A lone tryptophan marks one edge of this binding site, an otherwise largely helical surface on which glutamates and lysines mingle with leucines, methionines and a tyrosine. The site belongs to HxlR, an HTH-type transcriptional activator from Bacillus subtilis, and the binder is an antibody Fv.

Target: MSRMDDKRFNCEKELTLAVIGGKWKMLILWHLGKEGTKRFNELKTLIPDITQKILVNQLRELEQDMIVHREVYPVVPPKVEYSLTPHGESLMPILEAMYEWGKGYMELIDIDKNVMKESL

Starting design: VH: QVQLVQSGAEVKKPGASVKVSCKASGYTINLYLAHWVRQAPGQGLEWMGRIILIRGKTKYAPRLQDRVTMTRDTSTSTVYMELSSLRSEDTAVYYCARKEGYILLYWGQGTTVTVSS VL: DVVMTQSPLSLPVTLGQPASISCKSSQSLQYNTYGDELNWFQQRPGQSPRRLIYEATKRDSGVPDRFSGSGSGTDFTLKISRVEAEDVGVYYCMQDQDKPFTFGQGTRLEIK

Here is the predicted structure of the unmutated complex.
């Protein structure tokens, strides 16, 4: 049931990284948190470098982790929407803190702003 | 609590130099970036440059680049701005503004520099 | 250099009434999809500047919620929902996208 079953972690921060880590999940969560409910194609447009197959897999994992809610409306054609759960919403202050820490770190090491693809 | 205290007012003749200090007190280990901003009498604010304290790396406004030098002394938590070849238009209040991370920004009280013959 | 243009330059306001200050930049200040590199400062008479807003919309620590920033791209607004006596002073926008960082001309807010 849980993707975390039978996994072992060195600390709670490692568990958090297992939930939000990787190349794409934080971008997906950021867009859903900032803009609210989105359809699949809207997320694909916001993240143009992600493939459709990868986006499907990322959203499935986030749903399994109870971070993203997938709603299917019984209309023609079928309408599928993605949003943050209350657990997912609770991650937004953490993502904001990571962003702000990263901005300060960029200043400290004097890194070019243009190295960010999506300057979150 | 962080406080920034700048050196006292200065009166200078054209062609001289001035060096203004900005010392941090309180917990200062994270104040790793400092800006200098000046304000001529009755006028707006002008960014002069910044220094990254850990390595002393500087960036200056192009208009002032030939005349301004920013340095630091990490052992005393002090940053310095030196402006050479002073002109009457350099008469201003000089502020230091120091950052802790991206968010927290602190200002010194300002140092009046008057350049007159 | 990025030119920052404020209006109005003088803003007399009745105590308790709203105030609005406009700032325009000569180029887009957009940093990412949701953030702009635009700051608002307050300078009370005889005091050092104090930052009110960063990234166009985010209030700095200790800034009352009657201050709000809005706008994106090249057009930005600072609003004070209810002007109080301690709000008297000069307000500056500033861009921190490109060095040299540049300020608007300032808007003098006075109680009439």
């Amino acid at each position: 049931m849980s993707r975390m079953d039978d996994k072992r972690f060195n600390c709670e921060k490692e568990l958090t990284l297992a939930v939000i880590g990787g190349k794409w999940k934080m971008l997906i969560l950021w867009h859903l948190g900032k803009e609210g409910t989105k359809r699949f194609n809207e997320l694909k447009t916001l993240i143009p470098d992600i493939t459709q197959k990868i986006l499907v897999n990322q959203l499935r994992e986030l749903e399994q982790d109870m971070i993203v809610h997938r709603e299917v409306y019984p209309v023609v054609p079928p309408k599928v929407e993605y949003s943050l759960t209350p657990h997912g919403e609770s991650l937004m202050p953490i993502l904001e803190a990571m962003y702000e820490w990263g901005k300060g770190y960029m200043e400290l090491i004097d890194i070019d702003k243009n190295v960010m693809k999506e300057s979150l | 609590q962080v406080q920034l205290v700048q050196s006292g007012a200065e009166v200078k003749k054209p062609g001289a130099s001035v060096k203004v200090s900005c010392k941090a007190s309180g917990y200062t280990i994270n104040l790793y970036l400092a800006h200098w901003v000046r304000q001529a009498p009755g006028q707006g604010l002008e960014w002069m440059g910044r220094i990254i304290l850990i390595r002393g790396k500087t960036k200056y406004a192009p208009r002032l680049q030939d005349r301004v030098t920013m340095t630091r002394d990490t052992s005393t938590s002090t940053v310095y701005m030196e402006l050479s070849s002073l002109r009457s238009e350099d008469t201003a209040v000089y502020y230091c503004a120091r950052k802790e991370g991206y968010i927290l920004l602190y200002w010194g009280q300002g140092t009046t520099v008057t350049v007159s013959s | 250099d990025v030119v920052m243009t404020q209006s109005p330059l003088s803003l007399p306001v009745t105590l308790g009434q709203p105030a609005s200050i406009s700032c325009k930049s000569s180029q887009s200040l957009q940093y990412n999809t949701y953030g702009d590199e635009l700051n608002w400062f307050q300078q009370r008479p005889g005091q050092s500047p104090r930052r009110l807003i960063y990234e166009a919309t985010k209030r700095d620590s200790g800034v009352p919620d009657r201050f709000s920033g809005s706008g994106s791209g090249t057009d930005f607004t600072l609003k004070i929902s209810r002007v109080e006596a301690e709000d008297v002073g000069v307000y500056y926008c500033m861009q921190d996208q490109d060095k040299p960082f540049t300020f608007g001309q300032g808007t003098r807010l006075e109680i009439k």

All structures and binding effects described here are computed, not measured. Binder residues carry the prefix HC (heavy chain) or LC (light chain), and unprefixed residues are the target's. Numbering runs sequentially along each chain. Each trial modifies the template, meaning the best design so far.

At the outset, the HC loops cover E100, E107, L108 and D110. LC Y34 rests against the tryptophan, W30, while LC Y31 lies against Y99, K103 and K113.

## Trial 1: LC 36

With D to S at LC position 36, the binder is predicted to grip the target slightly better. Neither side chain at this CDR-L1 position holds a steady contact, so the small gain has no direct explanation, though shedding a negative charge may suit a site rich in glutamates. The serine enters the template.

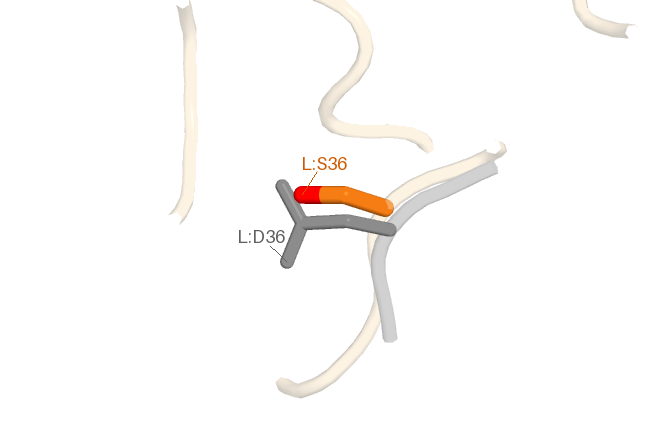
D to S at LC position 36, with the old side chain gray and the new one orange; target residues, blue elsewhere, are too distant to appear. Here and below, any dashes link polar atoms that lie close in one sampled model; the discussion ignores those that don't recur across predictions.

## Trial 2: HC 29

The computed affinity conferred by I to F at HC position 29 roughly equals that of the template. Neither residue, in CDR-H1, engages the target steadily. Contacts form elsewhere, with L120 and the backbone of I109, but bring no evident benefit. The isoleucine stays.

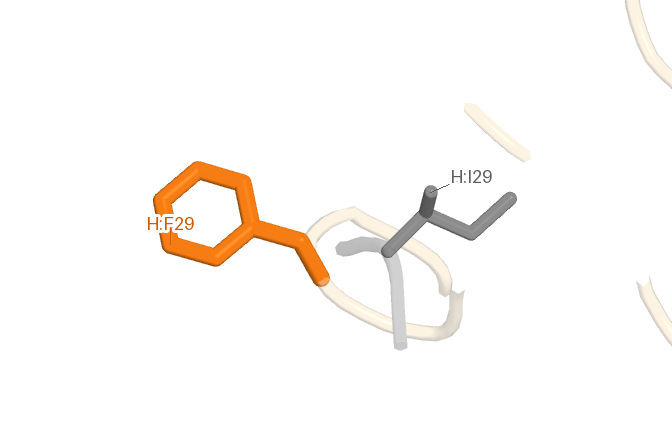
I to F at HC position 29, with no target residue near enough to draw.

## Trial 3: HC 33 and LC 97

When you put L to V at HC position 33 and Q to L at LC position 97 into the binder, predicted affinity rises. In CDR-H1, the smaller valine only grazes E107, where the leucine packed, and HC K99 now lies against that glutamate. In CDR-L3, LC 97 trades a backbone hydrogen bond to K113 for packing against N114.

Hydrogen bonds also appear from HC Y102 to K103 and from LC Q30 to K117, while LC Y31 leaves Y99. The gain may reflect this wider resettling, and neither substitution can be credited alone. Both are carried forward.

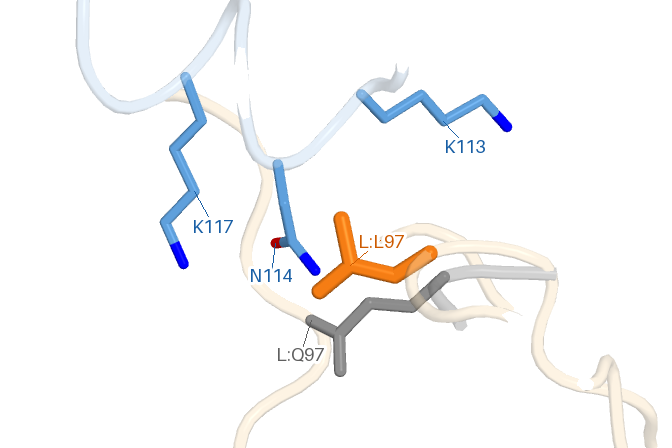
Q to L at LC position 97, beside K113, N114 and K117.

## Trial 4: LC 98

With D to Y at LC position 98, the modelled association seems to hold. The CDR-L3 aspartate hydrogen-bonds to N114, whereas the tyrosine leans on it. The HC gains contacts with E107 and I109, but LC D96 loses its backbone hydrogen bond to K113. These exchanges apparently cancel, and the template is unchanged.

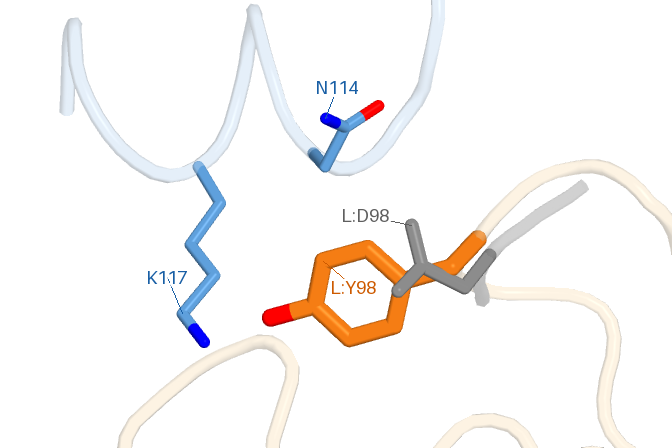
D to Y at LC position 98, with N114 and K117.

## Trial 5: HC 52 and LC 55

Together, I to Y at HC position 52 and E to I at LC position 55 leave the predicted hold far looser than the template's. HC I52, in CDR-H2, ordinarily fits against L108 and D110. LC E55, in CDR-L2, packs against and hydrogen-bonds to Y99 and forms a salt bridge with K103.

The variant cannot be placed reliably on the target, so its contacts are unknown. Isoleucine cannot supply the glutamate's polar bonds, and tyrosine may be too bulky beside L108; either could explain the loss. Both are discarded.

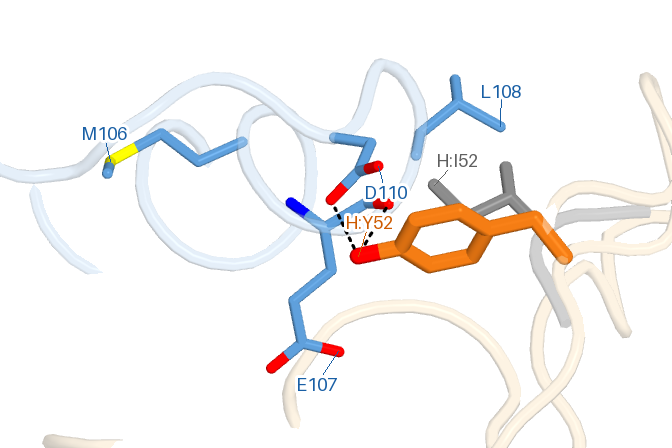
I to Y at HC position 52, with M106, E107, L108 and D110.

## Trial 6: LC 29 and LC 30

With L to V at LC position 29 and Q to R at LC position 30, the binder is expected to grip about as well as before. In this stretch of CDR-L1, LC 29 has no steady partner in either form. The glutamine's backbone hydrogen bond to K117 gives way to an arginine that merely brushes K117 and E118. New packing of LC Y31 against Y99 and M116 may compensate, although HC Y32 leaves L108. Neither substitution is kept.

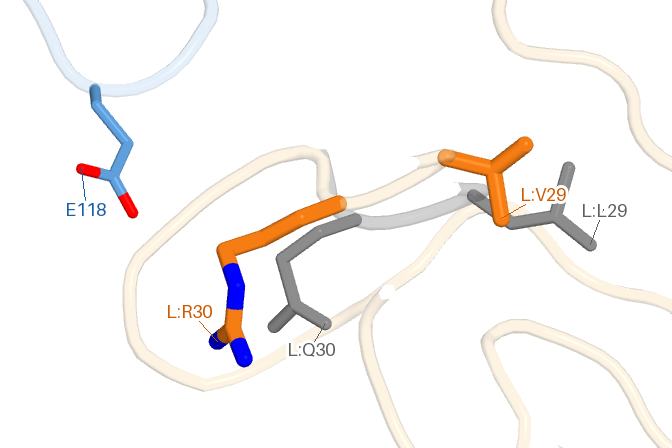
Q to R at LC position 30 and L to V at LC position 29, with E118.

## Trial 7: LC 35

The predicted affinity conferred by G to S at LC position 35 exceeds that of the template. The glycine has no lasting contact, but the serine hydrogen-bonds to Y99. A small hydroxyl group suits a tyrosine partner, since each can donate or accept a hydrogen bond. The new bond is the likely source of the gain, perhaps helped by a less flexible CDR-L1. The serine is adopted.

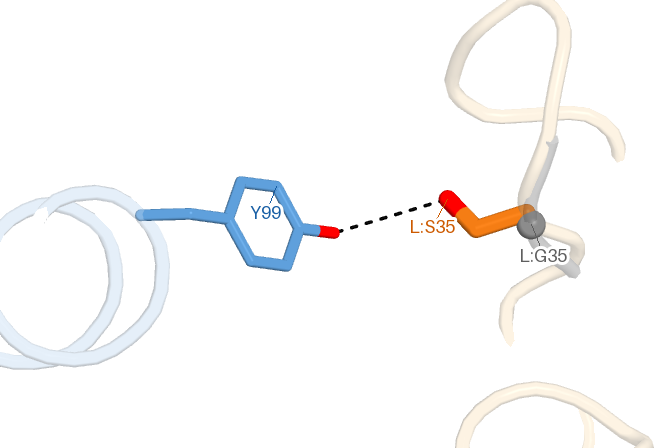
G to S at LC position 35, next to Y99.

## Trial 8: LC 31 and LC 97

When Y to E at LC position 31 and L to N at LC position 97 go into the binder, computed affinity falls sharply. The CDR-L1 tyrosine lies against K103, K113 and K117. The glutamate instead forms salt bridges with K103 and K113 and a hydrogen bond to S119. The asparagine hydrogen-bonds to K113, which the leucine only skims. Elsewhere, HC contacts around L108 rearrange and HC Y102 loses its hydrogen bond to K103.

Lysine offers a long hydrocarbon stem as well as a charge, and covering those stems with a ring may be worth more than pairing their tips. The two substitutions are not tested separately, however, and both are dropped.

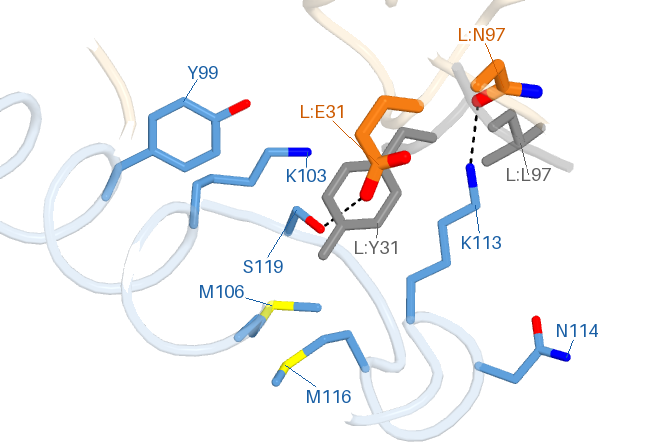
Y to E at LC position 31 and L to N at LC position 97, among residues including K103, K113, N114 and S119.

## Trial 9: HC 33 and LC 98

With V to L at HC position 33 and D to K at LC position 98, the modelled association seems to deteriorate. The restored leucine packs more fully against E107, but HC K99 stops doing so, and HC I103 comes off E100. The new lysine forfeits the aspartate's hydrogen bond to N114 and may be unwelcome near the target's own lysines. CDR-L1 gains contacts with Y99 and L120 while losing a bond to K117. Either substitution could be responsible, and the template stands.

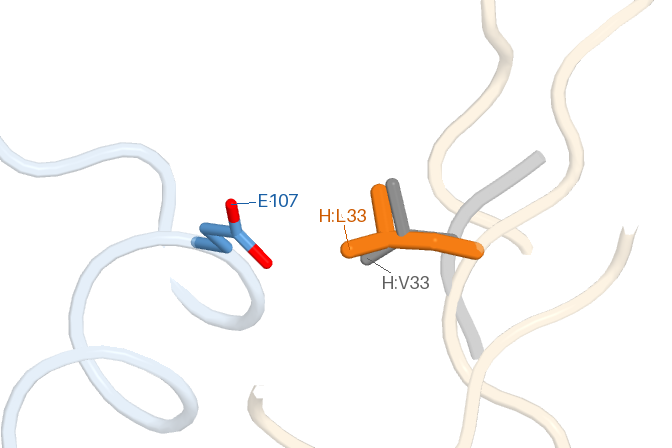
V to L at HC position 33, beside E107.

## Trial 10: HC 104 and LC 33

Combining L to G at HC position 104 with T to R at LC position 33 leaves the predicted hold slightly tighter. HC 104, in CDR-H3, has no steady contact before or after. The CDR-L1 threonine scarcely reaches H31 and E35, whereas the longer arginine forms a salt bridge with E35 and lies against L46. HC V33 also settles onto E107. The arginine offers the more visible explanation, but an indirect effect of the glycine cannot be excluded. Both join the template.

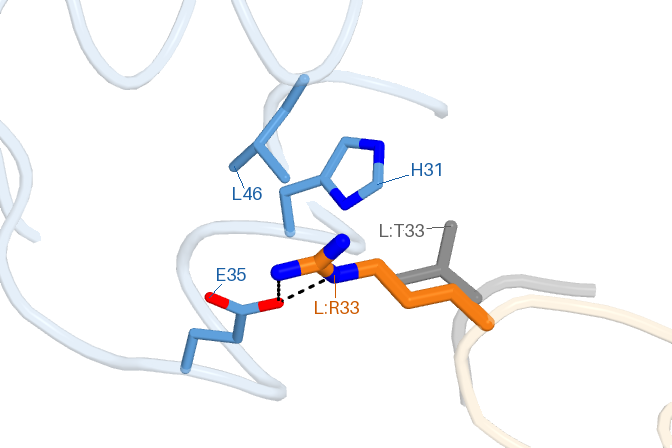
T to R at LC position 33, with H31, E35 and L46.

## Trial 11: HC 53

With L to V at HC position 53, the binder's computed grip is about the same. This CDR-H2 position has no stable contact with either side chain, though neighbouring HC I54 loses L108. New polar links from the LC to E100 may be offset by that loss and by LC E55 approaching the like-charged E96. The leucine remains.

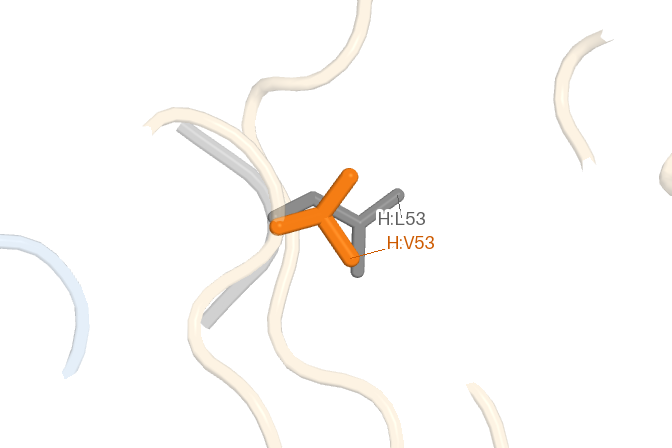
L to V at HC position 53, with no target residue within drawing range.

## Trial 12: LC 58

The expected affinity conferred by K to L at LC position 58 is on a par with the template's. The CDR-L2 salt bridge to E96 disappears, and the leucine finds no partner. LC S35 also loses its bond to Y99, while LC L97 gains packing against N114. The salt bridge thus seems to contribute little, and the serine's bond is not always present. The template keeps its lysine.

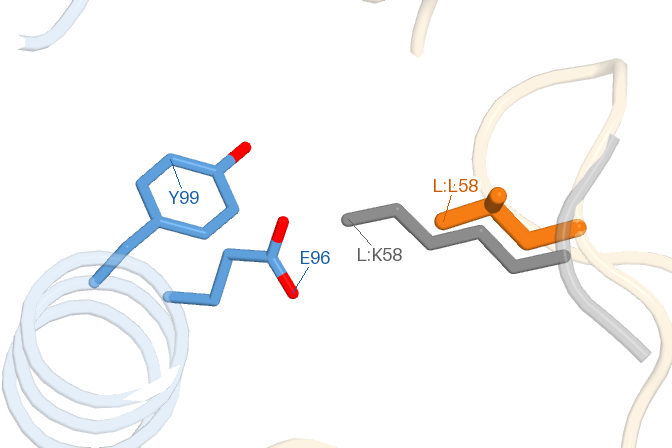
K to L at LC position 58, with E96 and Y99.

## Trial 13: HC 101 and LC 31

When you introduce G to R at HC position 101 and Y to Q at LC position 31, predicted affinity falls steeply. The CDR-H3 glycine lightly touches G104 and E107, and the arginine makes no steady contact, possibly for lack of room. The glutamine hydrogen-bonds to Y99 but surrenders the ring's packing against K103, K113, K117 and L120. The HC also loses packing at E100, E107 and D110.

As in trial 8, a large loss accompanies a polar replacement for LC Y31. This suggests that the ring matters, although each trial includes a second substitution. Neither change is retained.

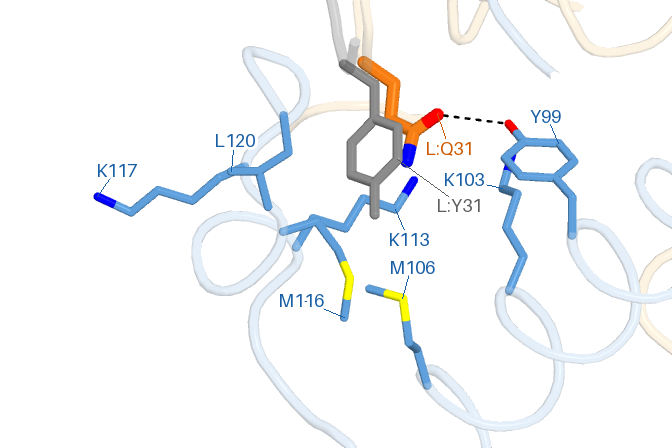
Y to Q at LC position 31, among residues including Y99, K103, K113, K117 and L120.

## Trial 14: LC 97

With L to S at LC position 97, the computed association appears to hold steady. Leucine packs against K113, whereas serine hydrogen-bonds to it, including through the backbone. CDR-L1 gains contacts with Y99 and L120 as the HC loses some with E107 and K103. Either a nonpolar or a small polar residue seems acceptable here, and the leucine stays.

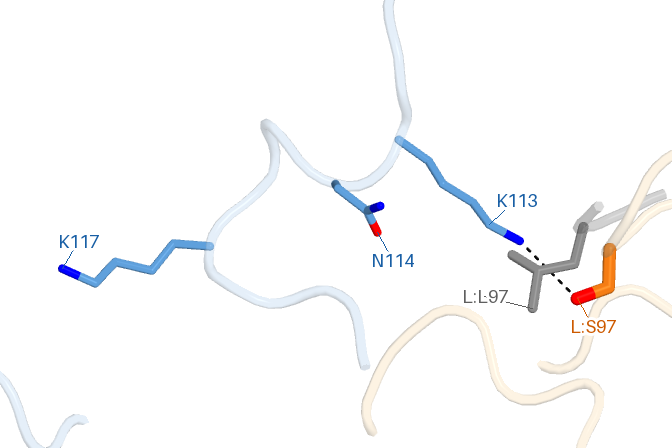
L to S at LC position 97, with K113, N114 and K117.

## Trial 15: Arginine at HC 103

The substitution I to R at HC position 103 leaves the modelled hold much as it was. Both CDR-H3 side chains lie against E100, and the arginine adds a salt bridge. The cost of stripping water from the two charges may cancel their attraction. The template is unchanged.

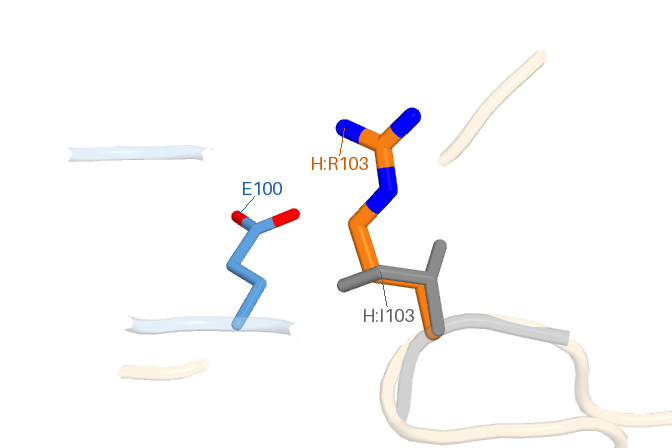
I to R at HC position 103, beside E100.

## Trial 16: Lysine at HC 103

With I to K at HC position 103, the binder is predicted to grip about as well as the template. The lysine replaces packing against E100 with a salt bridge, and LC Y54 and LC K58 also bond to that glutamate. Packing, charge pairing or both seem to serve equally at this position. The isoleucine is retained.

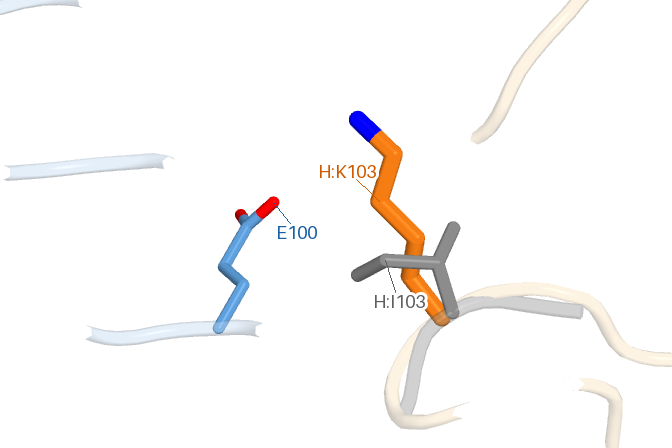
I to K at HC position 103, beside E100.

## The resulting design

The best design is the template from trial 10, which is predicted to bind far better than the start and has a confidently modelled interface. It carries L to V at position 33 and L to G at position 104 in the HC. In the LC it carries T to R at position 33, G to S at position 35, D to S at position 36 and Q to L at position 97.

Final design: VH: QVQLVQSGAEVKKPGASVKVSCKASGYTINLYVAHWVRQAPGQGLEWMGRIILIRGKTKYAPRLQDRVTMTRDTSTSTVYMELSSLRSEDTAVYYCARKEGYIGLYWGQGTTVTVSS VL: DVVMTQSPLSLPVTLGQPASISCKSSQSLQYNRYSSELNWFQQRPGQSPRRLIYEATKRDSGVPDRFSGSGSGTDFTLKISRVEAEDVGVYYCMQDLDKPFTFGQGTRLEIK

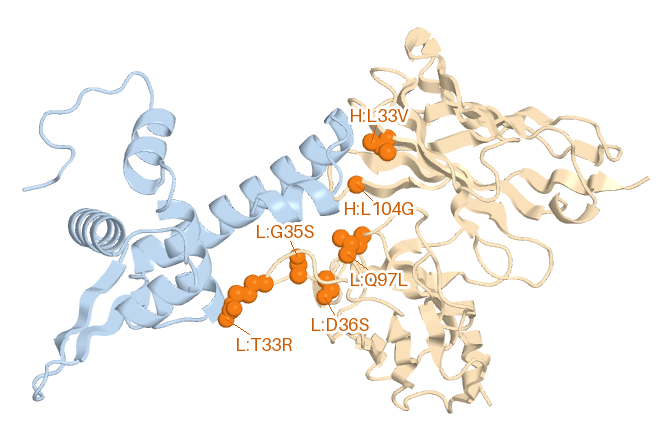
The whole final complex, with the target pale blue, the binder pale orange and side chains that differ from the start as orange spheres.

On this target, the predictions favor a CDR-L1 that combines aromatic packing with well-placed polar groups. LC Y31 covers K103, K113 and K117, and LC Y34 sits against W30, H31, K34 and E35. A small hydroxyl at LC 35 can reach Y99. Serine is slightly preferred to aspartate at LC 36, and an arginine at LC 33 may help by reaching E35.

Around this loop, the favored design meets K103 and K113 with acidic residues at LC 37, 55 and 96, and meets E107 and D110 with basic residues at HC 50, 57 and 99. Hydrophobic side chains at HC 32, 52 and 54 cover L108. Most of these roles, like that of LC Y34, rest on modelled contacts alone. HC 29, 53 and 103 and LC 58 and 97 tolerate the single substitutions tried, without gain.

The predictions disfavor the paired changes that remove the ring at LC 31 or the acid at LC 55, add bulk at HC 52 or 101, or combine lysine at LC 98 with leucine at HC 33. An added salt bridge is no assurance of tighter predicted binding, least of all where it replaces aromatic packing.